# Side-chain swaps in a minibinder against a bacterial virulence protein

The target is a bacterial virulence protein, or possibly one domain of it: MSLFIDHVVITVTDINKSIHFYSNILGMELQEFLSTTDNEKRKSLKFGTQKINLHEASKPFKPHAHNPLPGTMDICFLSEINVNDWIKIFDKFDIKIEDGPVIKTGANGTIKSIYVRDPDKNLIEISNQNY

The starting binder has 83 residues: SINEEGLSPAERHTERQAYFDNNAFQVLVILIDLEEEGRGGLRGEALFRAVKVRFAKKEPEVSDARLRAVIRNVQARIAAHNQ

Predicted complex (target, then binder):
Amino acid sequence: MSLFIDHVVITVTDINKSIHFYSNILGMELQEFLSTTDNEKRKSLKFGTQKINLHEASKPFKPHAHNPLPGTMDICFLSEINVNDWIKIFDKFDIKIEDGPVIKTGANGTIKSIYVRDPDKNLIEISNQNY
Amino acid sequence: SINEEGLSPAERHTERQAYFDNNAFQVLVILIDLEEEGRGGLRGEALFRAVKVRFAKKEPEVSDARLRAVIRNVQARIAAHNQ
């Protein structure tokens, strides 16, 4: 058996701004679930076979990362949507392109990437493979 | 139409999400391109036909009813952003 990433956690300052960025703009599906640990509602963002769990910086759920702070994440998403089309989408939604398009090394070969910031300034890379 | 009797509730949810993501981004880009061409004022059937011309080249098997639903959903997401 091999390992696959099931989920990661991001710590956020304003959960509604984060939901807007990841769900309304990036197209991830907002889900709510009841934690078996503390019976509190949690929010997650589903994409493909993975999810991102959202923790609020003011009250991070335990257990959590050693430094559960906003702005500490650097994530690359592969997309079948051309980065030139992502540029149009980000412009429509007032998201600044911080860098790119540029060529980078991905896990399975070269990728073509653009970079944006989410509401907490996490670095978000959107990339095409086999450009 | 999707065959709902052949899928579990979880499978129906996952299939709807994948369908929305792919078709929604295609429609969103078409709407942006129409706006850049000075056709952002199209409404109703004129808008549907303009979108369909481009969309059908990529997704010829998607029904008109499904495309209309996707257009409405994308327009609502754009409107929600502008609030």

Every structure and every change in binding described here is computed, not measured in the lab.

## The site

In the starting complex, binder helix 1 lies against a target helix that offers nonpolar Trp86, Ile89 and Phe93 alongside charged Asp85, Lys88 and Lys92. Binder Phe25, Leu28, Val29 and Ile32 cover this surface, while binder Asp33 and Glu35 form salt bridges with target Lys88 and Lys92, respectively. From binder helix 3, Ile78 touches target Lys92, and His81 meets target His20 and Phe93.

Each step modifies the current lead, the best design so far, and is compared with it.

## Step 1: V29F

Predicted affinity following V29F turns out far lower. Binder Val29 rests against target Asp85 and Ile89, and with phenylalanine there the binder cannot be placed reliably. The space probably suits a small side chain and cannot hold a ring.

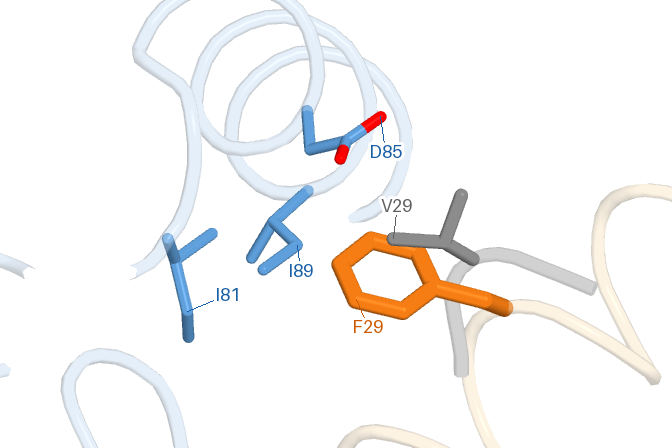
V29F near target Ile81, Asp85 and Ile89, with the old side chain gray, the new one orange and target residues blue. These views use one predicted model apiece and draw its polar contacts as dashes; the text follows the consensus of the predictions, so the two can differ.

## Step 2: V29Y+D33Q

The V29Y+D33Q variant is expected to bind much worse. It puts another ring at position 29 and removes the charge that pairs with target Lys88. No dependable bound arrangement emerges, and the effects of the two swaps cannot be separated.

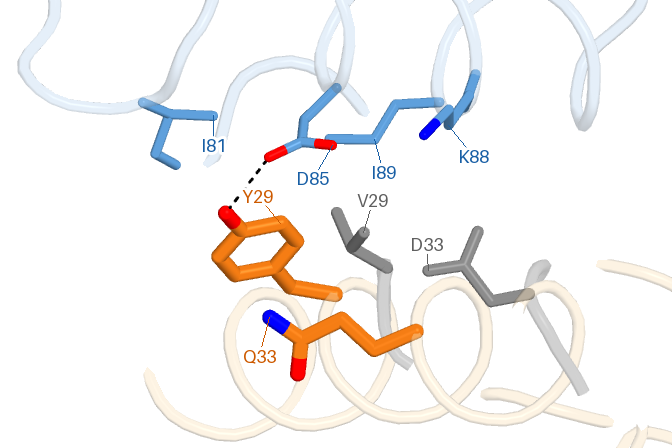
V29Y+D33Q beside target Ile81, Asp85, Lys88 and Ile89.

## Step 3: N22L

N22L brings a predicted affinity gain. Asn22, on binder helix 1, has no consistent partner, whereas leucine lies against target Ile81, plausibly burying more nonpolar surface. The binder also shifts, so that its Arg16 pairs with target Glu29 and its Phe20 meets target Gly27. This variant becomes the current lead.

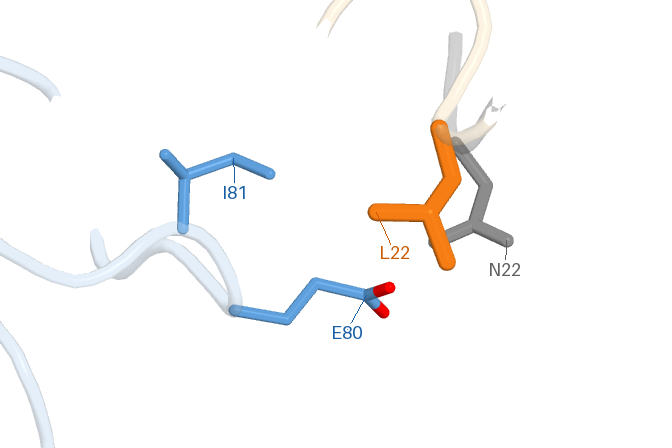
N22L beside target Glu80 and Ile81.

## Step 4: R16K+H81L

For modelled binding, R16K+H81L is about neutral. Lysine preserves the salt bridge to target Glu29. Leucine gives up histidine's hydrogen bonds to target His20, Asp94 and the Phe93 backbone, but still touches both rings and adds target Asn24. The binder moves and picks up other contacts, so gains may offset losses. Neither swap is kept.

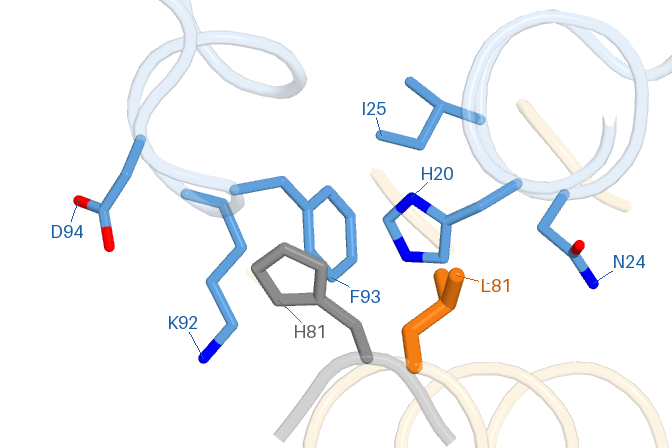
H81L among target His20, Asn24, Phe93 and Asp94.

## Step 5: L22K+D33G

Compared with the current lead, L22K+D33G produces far looser predicted binding. The contact with target Ile81 and the salt bridge to target Lys88 both vanish, and as the binder shifts, its Val29 leaves target Ile89. Lysine is a poor match for a nonpolar partner and glycine tends to destabilize helices, so either swap could contribute.

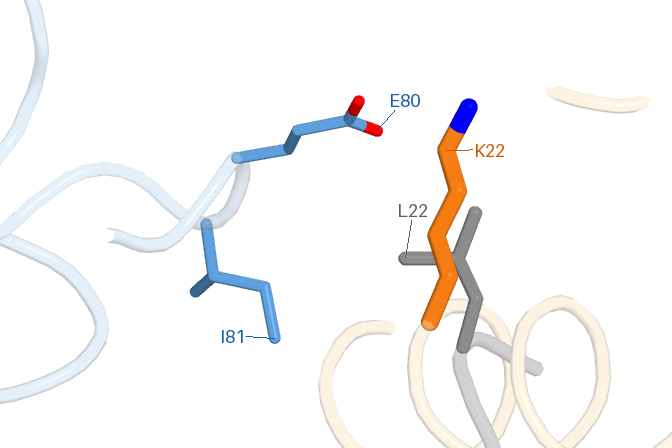
L22K near target Glu80 and Ile81.

## Step 6: E4D+V29T

Computed affinity after E4D+V29T comes out lower. Glu4, in a binder loop, touches target Phe33, a contact that the shorter aspartate does not maintain. Threonine keeps valine's shape and its contacts with target Asp85 and Ile89, but replaces a methyl with a hydroxyl. Burying that polar group may be costly, although the pair does not isolate it.

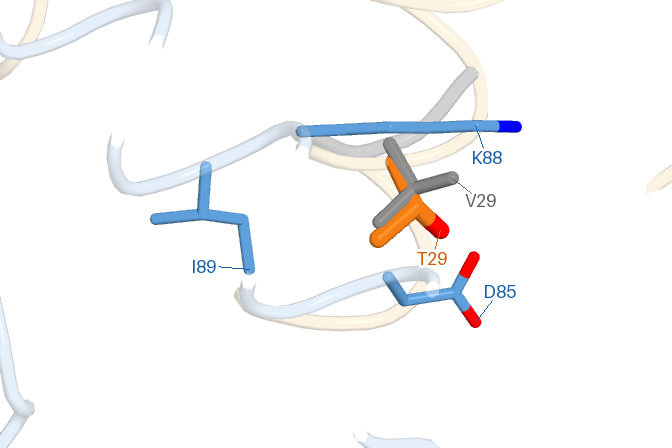
V29T against target Asp85, Lys88 and Ile89.

## Step 7: V29Y

The V29Y variant is predicted to bind much worse. Valine's fit against target Asp85 and Ile89 gives way to a complex too uncertain to interpret. Binder Asp33 is intact this time, so tyrosine alone is enough to do the damage, probably through its bulk.

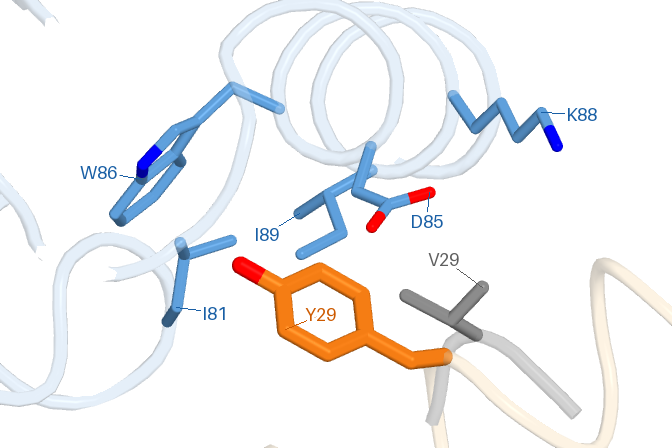
V29Y among target Ile81, Asp85, Trp86 and Ile89.

## Step 8: D21Q+F25N

D21Q+F25N yields a large gain in predicted affinity. On binder helix 1, Asp21 has no regular partner, but Gln21 hydrogen-bonds to the backbone of target Lys46. Binder Phe25 touches target Gly27, Ile81, Trp86 and Ile89; the smaller asparagine keeps the Ile81 contact and hydrogen-bonds to the backbone of target Leu26.

The binder settles differently. Its Thr14 now engages target Lys46 and Thr49, and its Gln17 bonds to target Glu29, while the contacts its Arg16 and Phe20 gained in step 3 disappear. Amides can both donate and accept hydrogen bonds, which may suit the accessible backbone here. Neither swap can be credited alone, and both join N22L in the current lead.

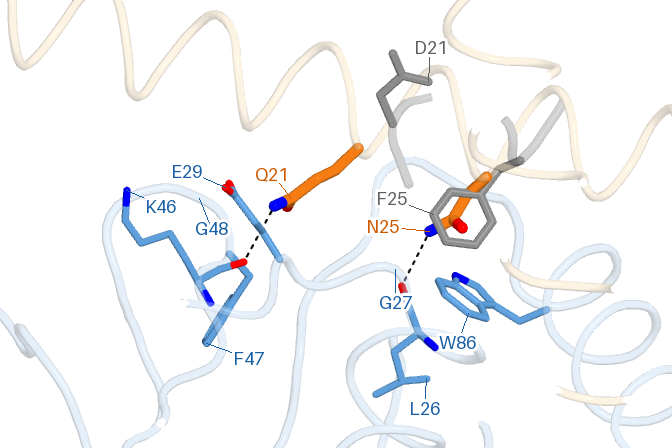
D21Q+F25N with target Leu26, Gly27, Glu29, Lys46 and Trp86.

## Step 9: L31Q

For predicted binding, L31Q is severely detrimental. Leu31, on binder helix 1, makes no lasting contact with the target, yet glutamine there leaves the binder without a reliable placement. Interface contacts do not explain this; the leucine may support the binder's own fold.

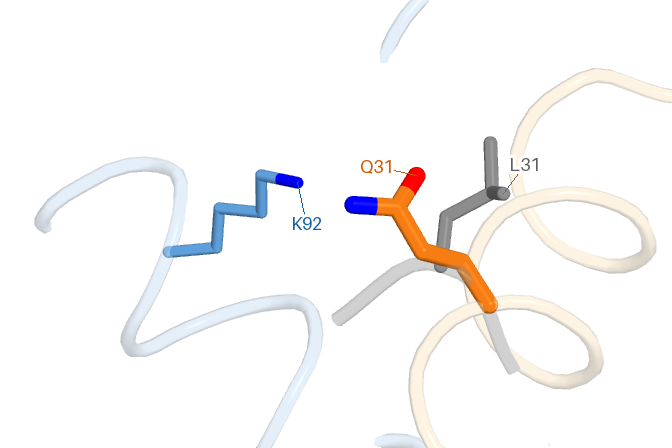
L31Q shown with target Lys92.

## Step 10: R77H

Relative to the current lead, R77H gives much looser modelled binding. Arg77, on binder helix 3, hydrogen-bonds to the backbone of target Asn24 and Ile25. Histidine still touches Asn24 but makes neither bond, probably because it lacks arginine's reach and multiple donors. Binder Asn25 also loses its bond to target Leu26, and new packing nearby does not compensate.

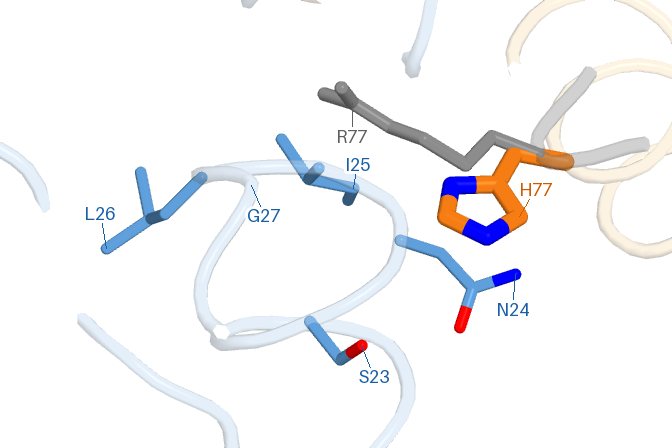
R77H beside target Ser23, Asn24, Ile25 and Leu26.

## Step 11: V29L

Predicted affinity with V29L ends up far lower. Leucine retains target Asp85 and Ile89 and adds Lys88, but binder Leu22 leaves target Glu80 and binder Asn25 loses its backbone bond. One extra carbon may be enough to nudge the helix out of position, even as local contacts increase.

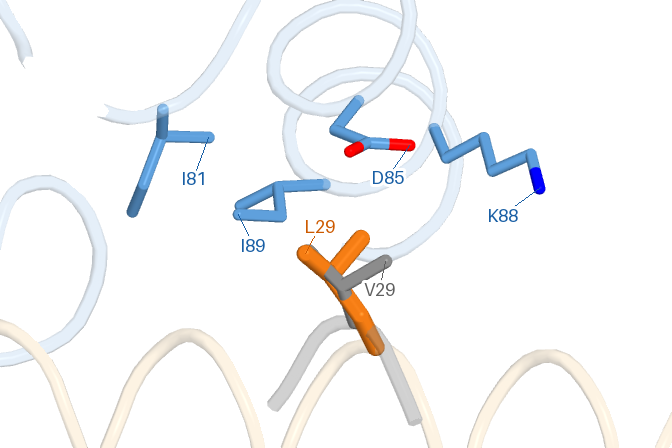
V29L among target Ile81, Asp85, Lys88 and Ile89.

## Step 12: R77V

The R77V variant is expected to bind worse. Valine touches target Asn24 and Phe93, but its side chain cannot replace arginine's hydrogen bonds. Binder Gln17 and Asn25 lose theirs too. The nonpolar contact with Phe93 may explain why the penalty is smaller than with histidine.

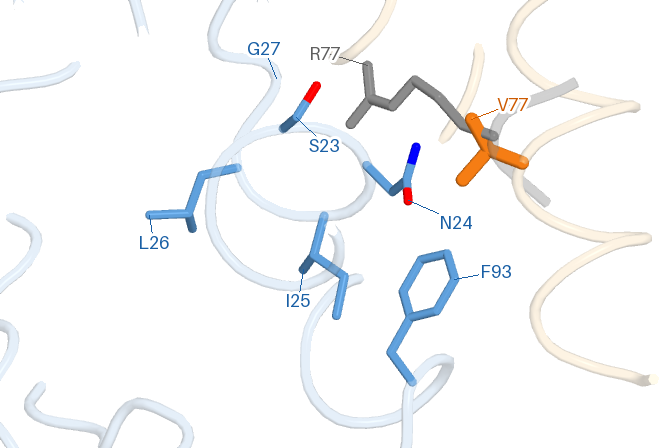
R77V near target Asn24, Ile25 and Phe93.

## Step 13: Q17R+Q21E

Q17R+Q21E leads to a predicted affinity loss. Binder Arg17 replaces a hydrogen bond to target Glu29 with a salt bridge, but approaches the positive target Lys46. Binder Glu21 bonds to the backbone of target Gly48 instead of Lys46 and sits near the negative target Glu29. Binder Thr14 also loses its hydrogen bond. Each new charge has a like-charged neighbour, so repulsion is a plausible cause.

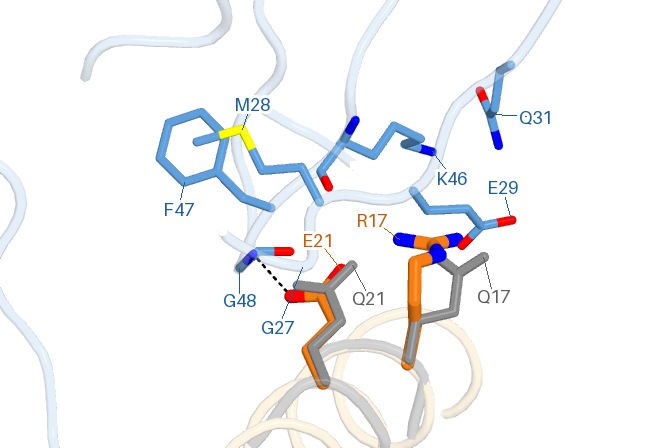
Q17R+Q21E facing target Glu29, Lys46 and Gly48.

## Step 14: I32L

For computed binding, I32L is strongly detrimental. Both isomers touch target Lys88, Ile89 and Lys92, but other contacts break: binder Leu28 leaves target Phe93, and binder Thr14 and Arg77 lose hydrogen bonds to target Lys46 and Ile25, respectively. Moving the side chain's branch point seems to disturb the fit across the interface.

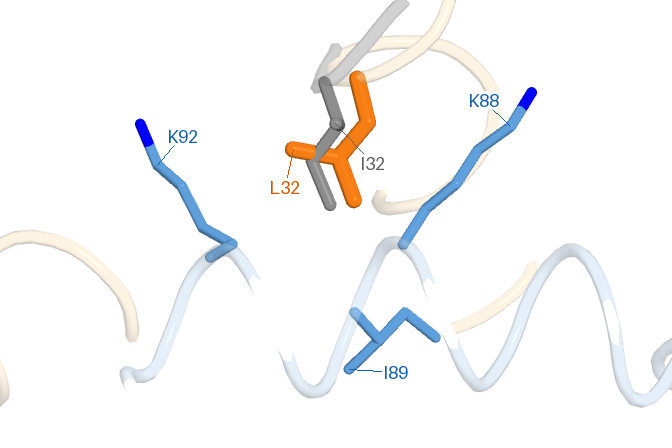
I32L against target Lys88, Ile89 and Lys92.

## Step 15: Q17R

Set against the current lead, Q17R produces roughly equivalent predicted binding. Arginine trades the hydrogen bond to target Glu29 for one to the target's Gly48 backbone, and lies along Glu29 and Lys46. The nearby positive charge and the loss of binder Thr14's hydrogen bond are tolerated, which points to Q21E as the likelier burden in step 13. The current lead keeps Gln17.

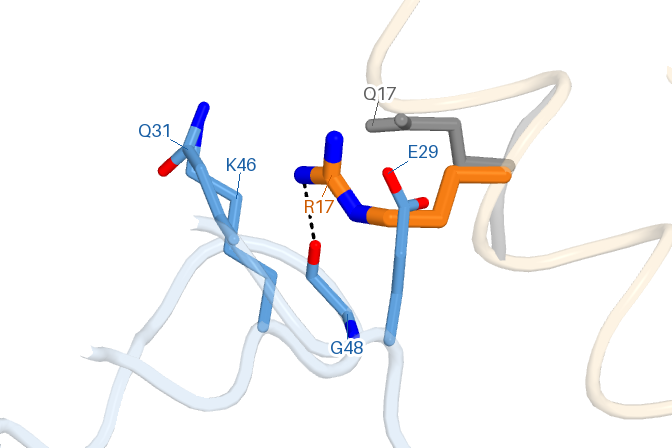
Q17R with target Glu29, Gln31, Lys46 and Gly48.

## Step 16: Q17R+V29K

Modelled affinity following Q17R+V29K turns out far lower. Binder Arg17 forms a salt bridge with target Glu29, while binder Lys29 keeps target Asp85 but loses Ile89. Binder Thr14 and Gln21 also lose their bonds to target Lys46. Since Q17R alone is about neutral, the likely cause is the long, charged lysine in valine's place.

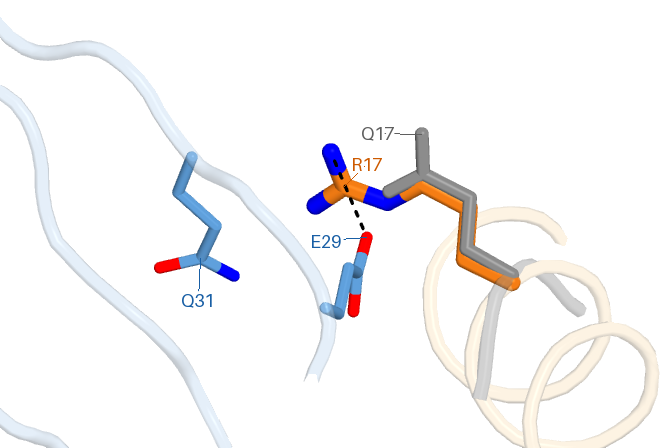
Q17R near target Glu29 and Gln31, with the old binder overlaid on the new pose.

## Step 17: Q21A+H81Q

The Q21A+H81Q variant is predicted to bind worse. Alanine gives up the bond to the target's Lys46 backbone and only grazes target Gly27, and binder Gln17 loses its bond to target Glu29. Binder Gln81 reproduces histidine's contacts with target His20 and Phe93. Suspicion therefore falls on Q21A, though it is not tested alone.

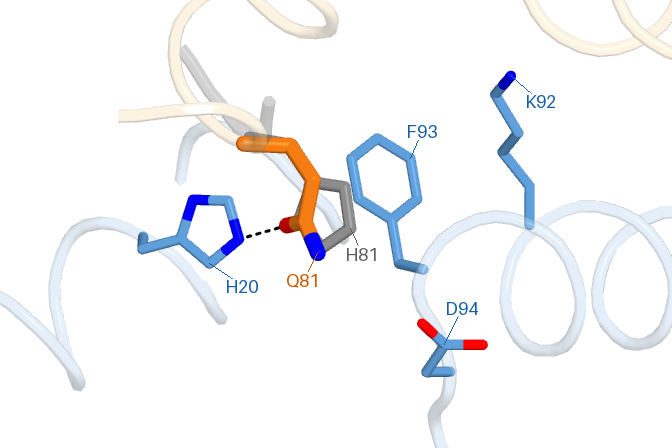
H81Q among target His20, Lys92, Phe93 and Asp94.

## Step 18: T14N+Q21L

T14N+Q21L results in a large loss of predicted affinity. Binder Asn14 still bonds to target Lys46 but lacks threonine's contact with target Thr49. Binder Leu21 loses glutamine's backbone bond and lies against target Glu29, where a nonpolar group may shield the charge from water. Both swaps could contribute, and neither is kept.

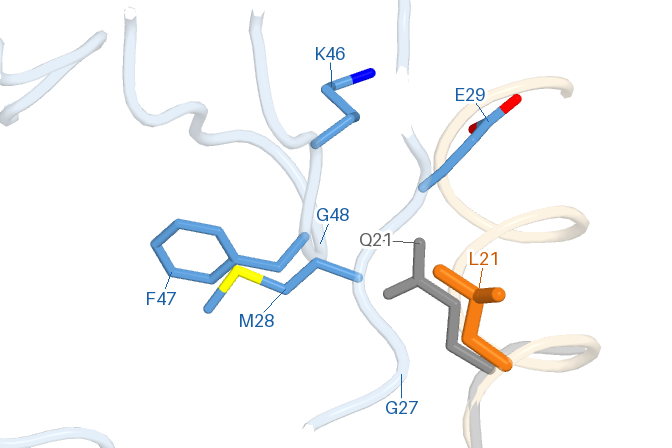
Q21L beside target Gly27, Glu29, Lys46 and Gly48.

## The final design

The best design in the series is N22L+D21Q+F25N, which is predicted to bind far better than the start.

Its sequence is: SINEEGLSPAERHTERQAYFQLNANQVLVILIDLEEEGRGGLRGEALFRAVKVRFAKKEPEVSDARLRAVIRNVQARIAAHNQ

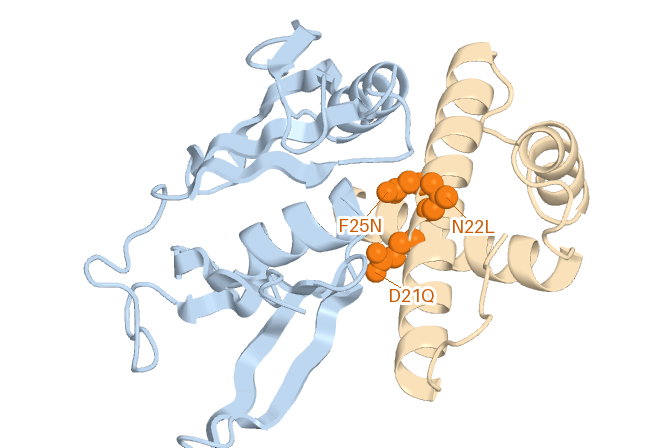
The final complex, with the target pale blue, the binder pale orange and the side chains changed by N22L+D21Q+F25N as orange spheres.

## What this target wants from a binder

The predictions favor a closely fitted nonpolar centre on binder helix 1: Leu22 against target Ile81, and Leu28, Val29 and Ile32 around target Ile89. Shape matters, since even leucine is a poor substitute at 29 or 32, and every variant with an aromatic, polar or charged residue at 29 fares worse. Beside this centre, binder Asp33 and Glu35 pair with target Lys88 and Lys92, although neither is tested alone.

Around the centre, the predictions favor hydrogen bonds to the target's backbone, supplied by the binder's amides Gln21 and Asn25 and its long Arg77. Binder Thr14 and Gln17 extend the polar contacts to target Lys46 and Glu29, and binder His81 covers target His20 and Phe93. Positions 17 and 81 look more permissive: the first accepts arginine, and the second accepts leucine alongside R16K in an earlier lead.

The changes to avoid, on these predictions, are extra bulk at binder position 29, altered branching at 32, a shorter side chain at 77 and a polar replacement for Leu31, even though it makes no regular target contact. Acidic or nonpolar residues at 21 also look unfavorable, though that evidence comes from paired swaps.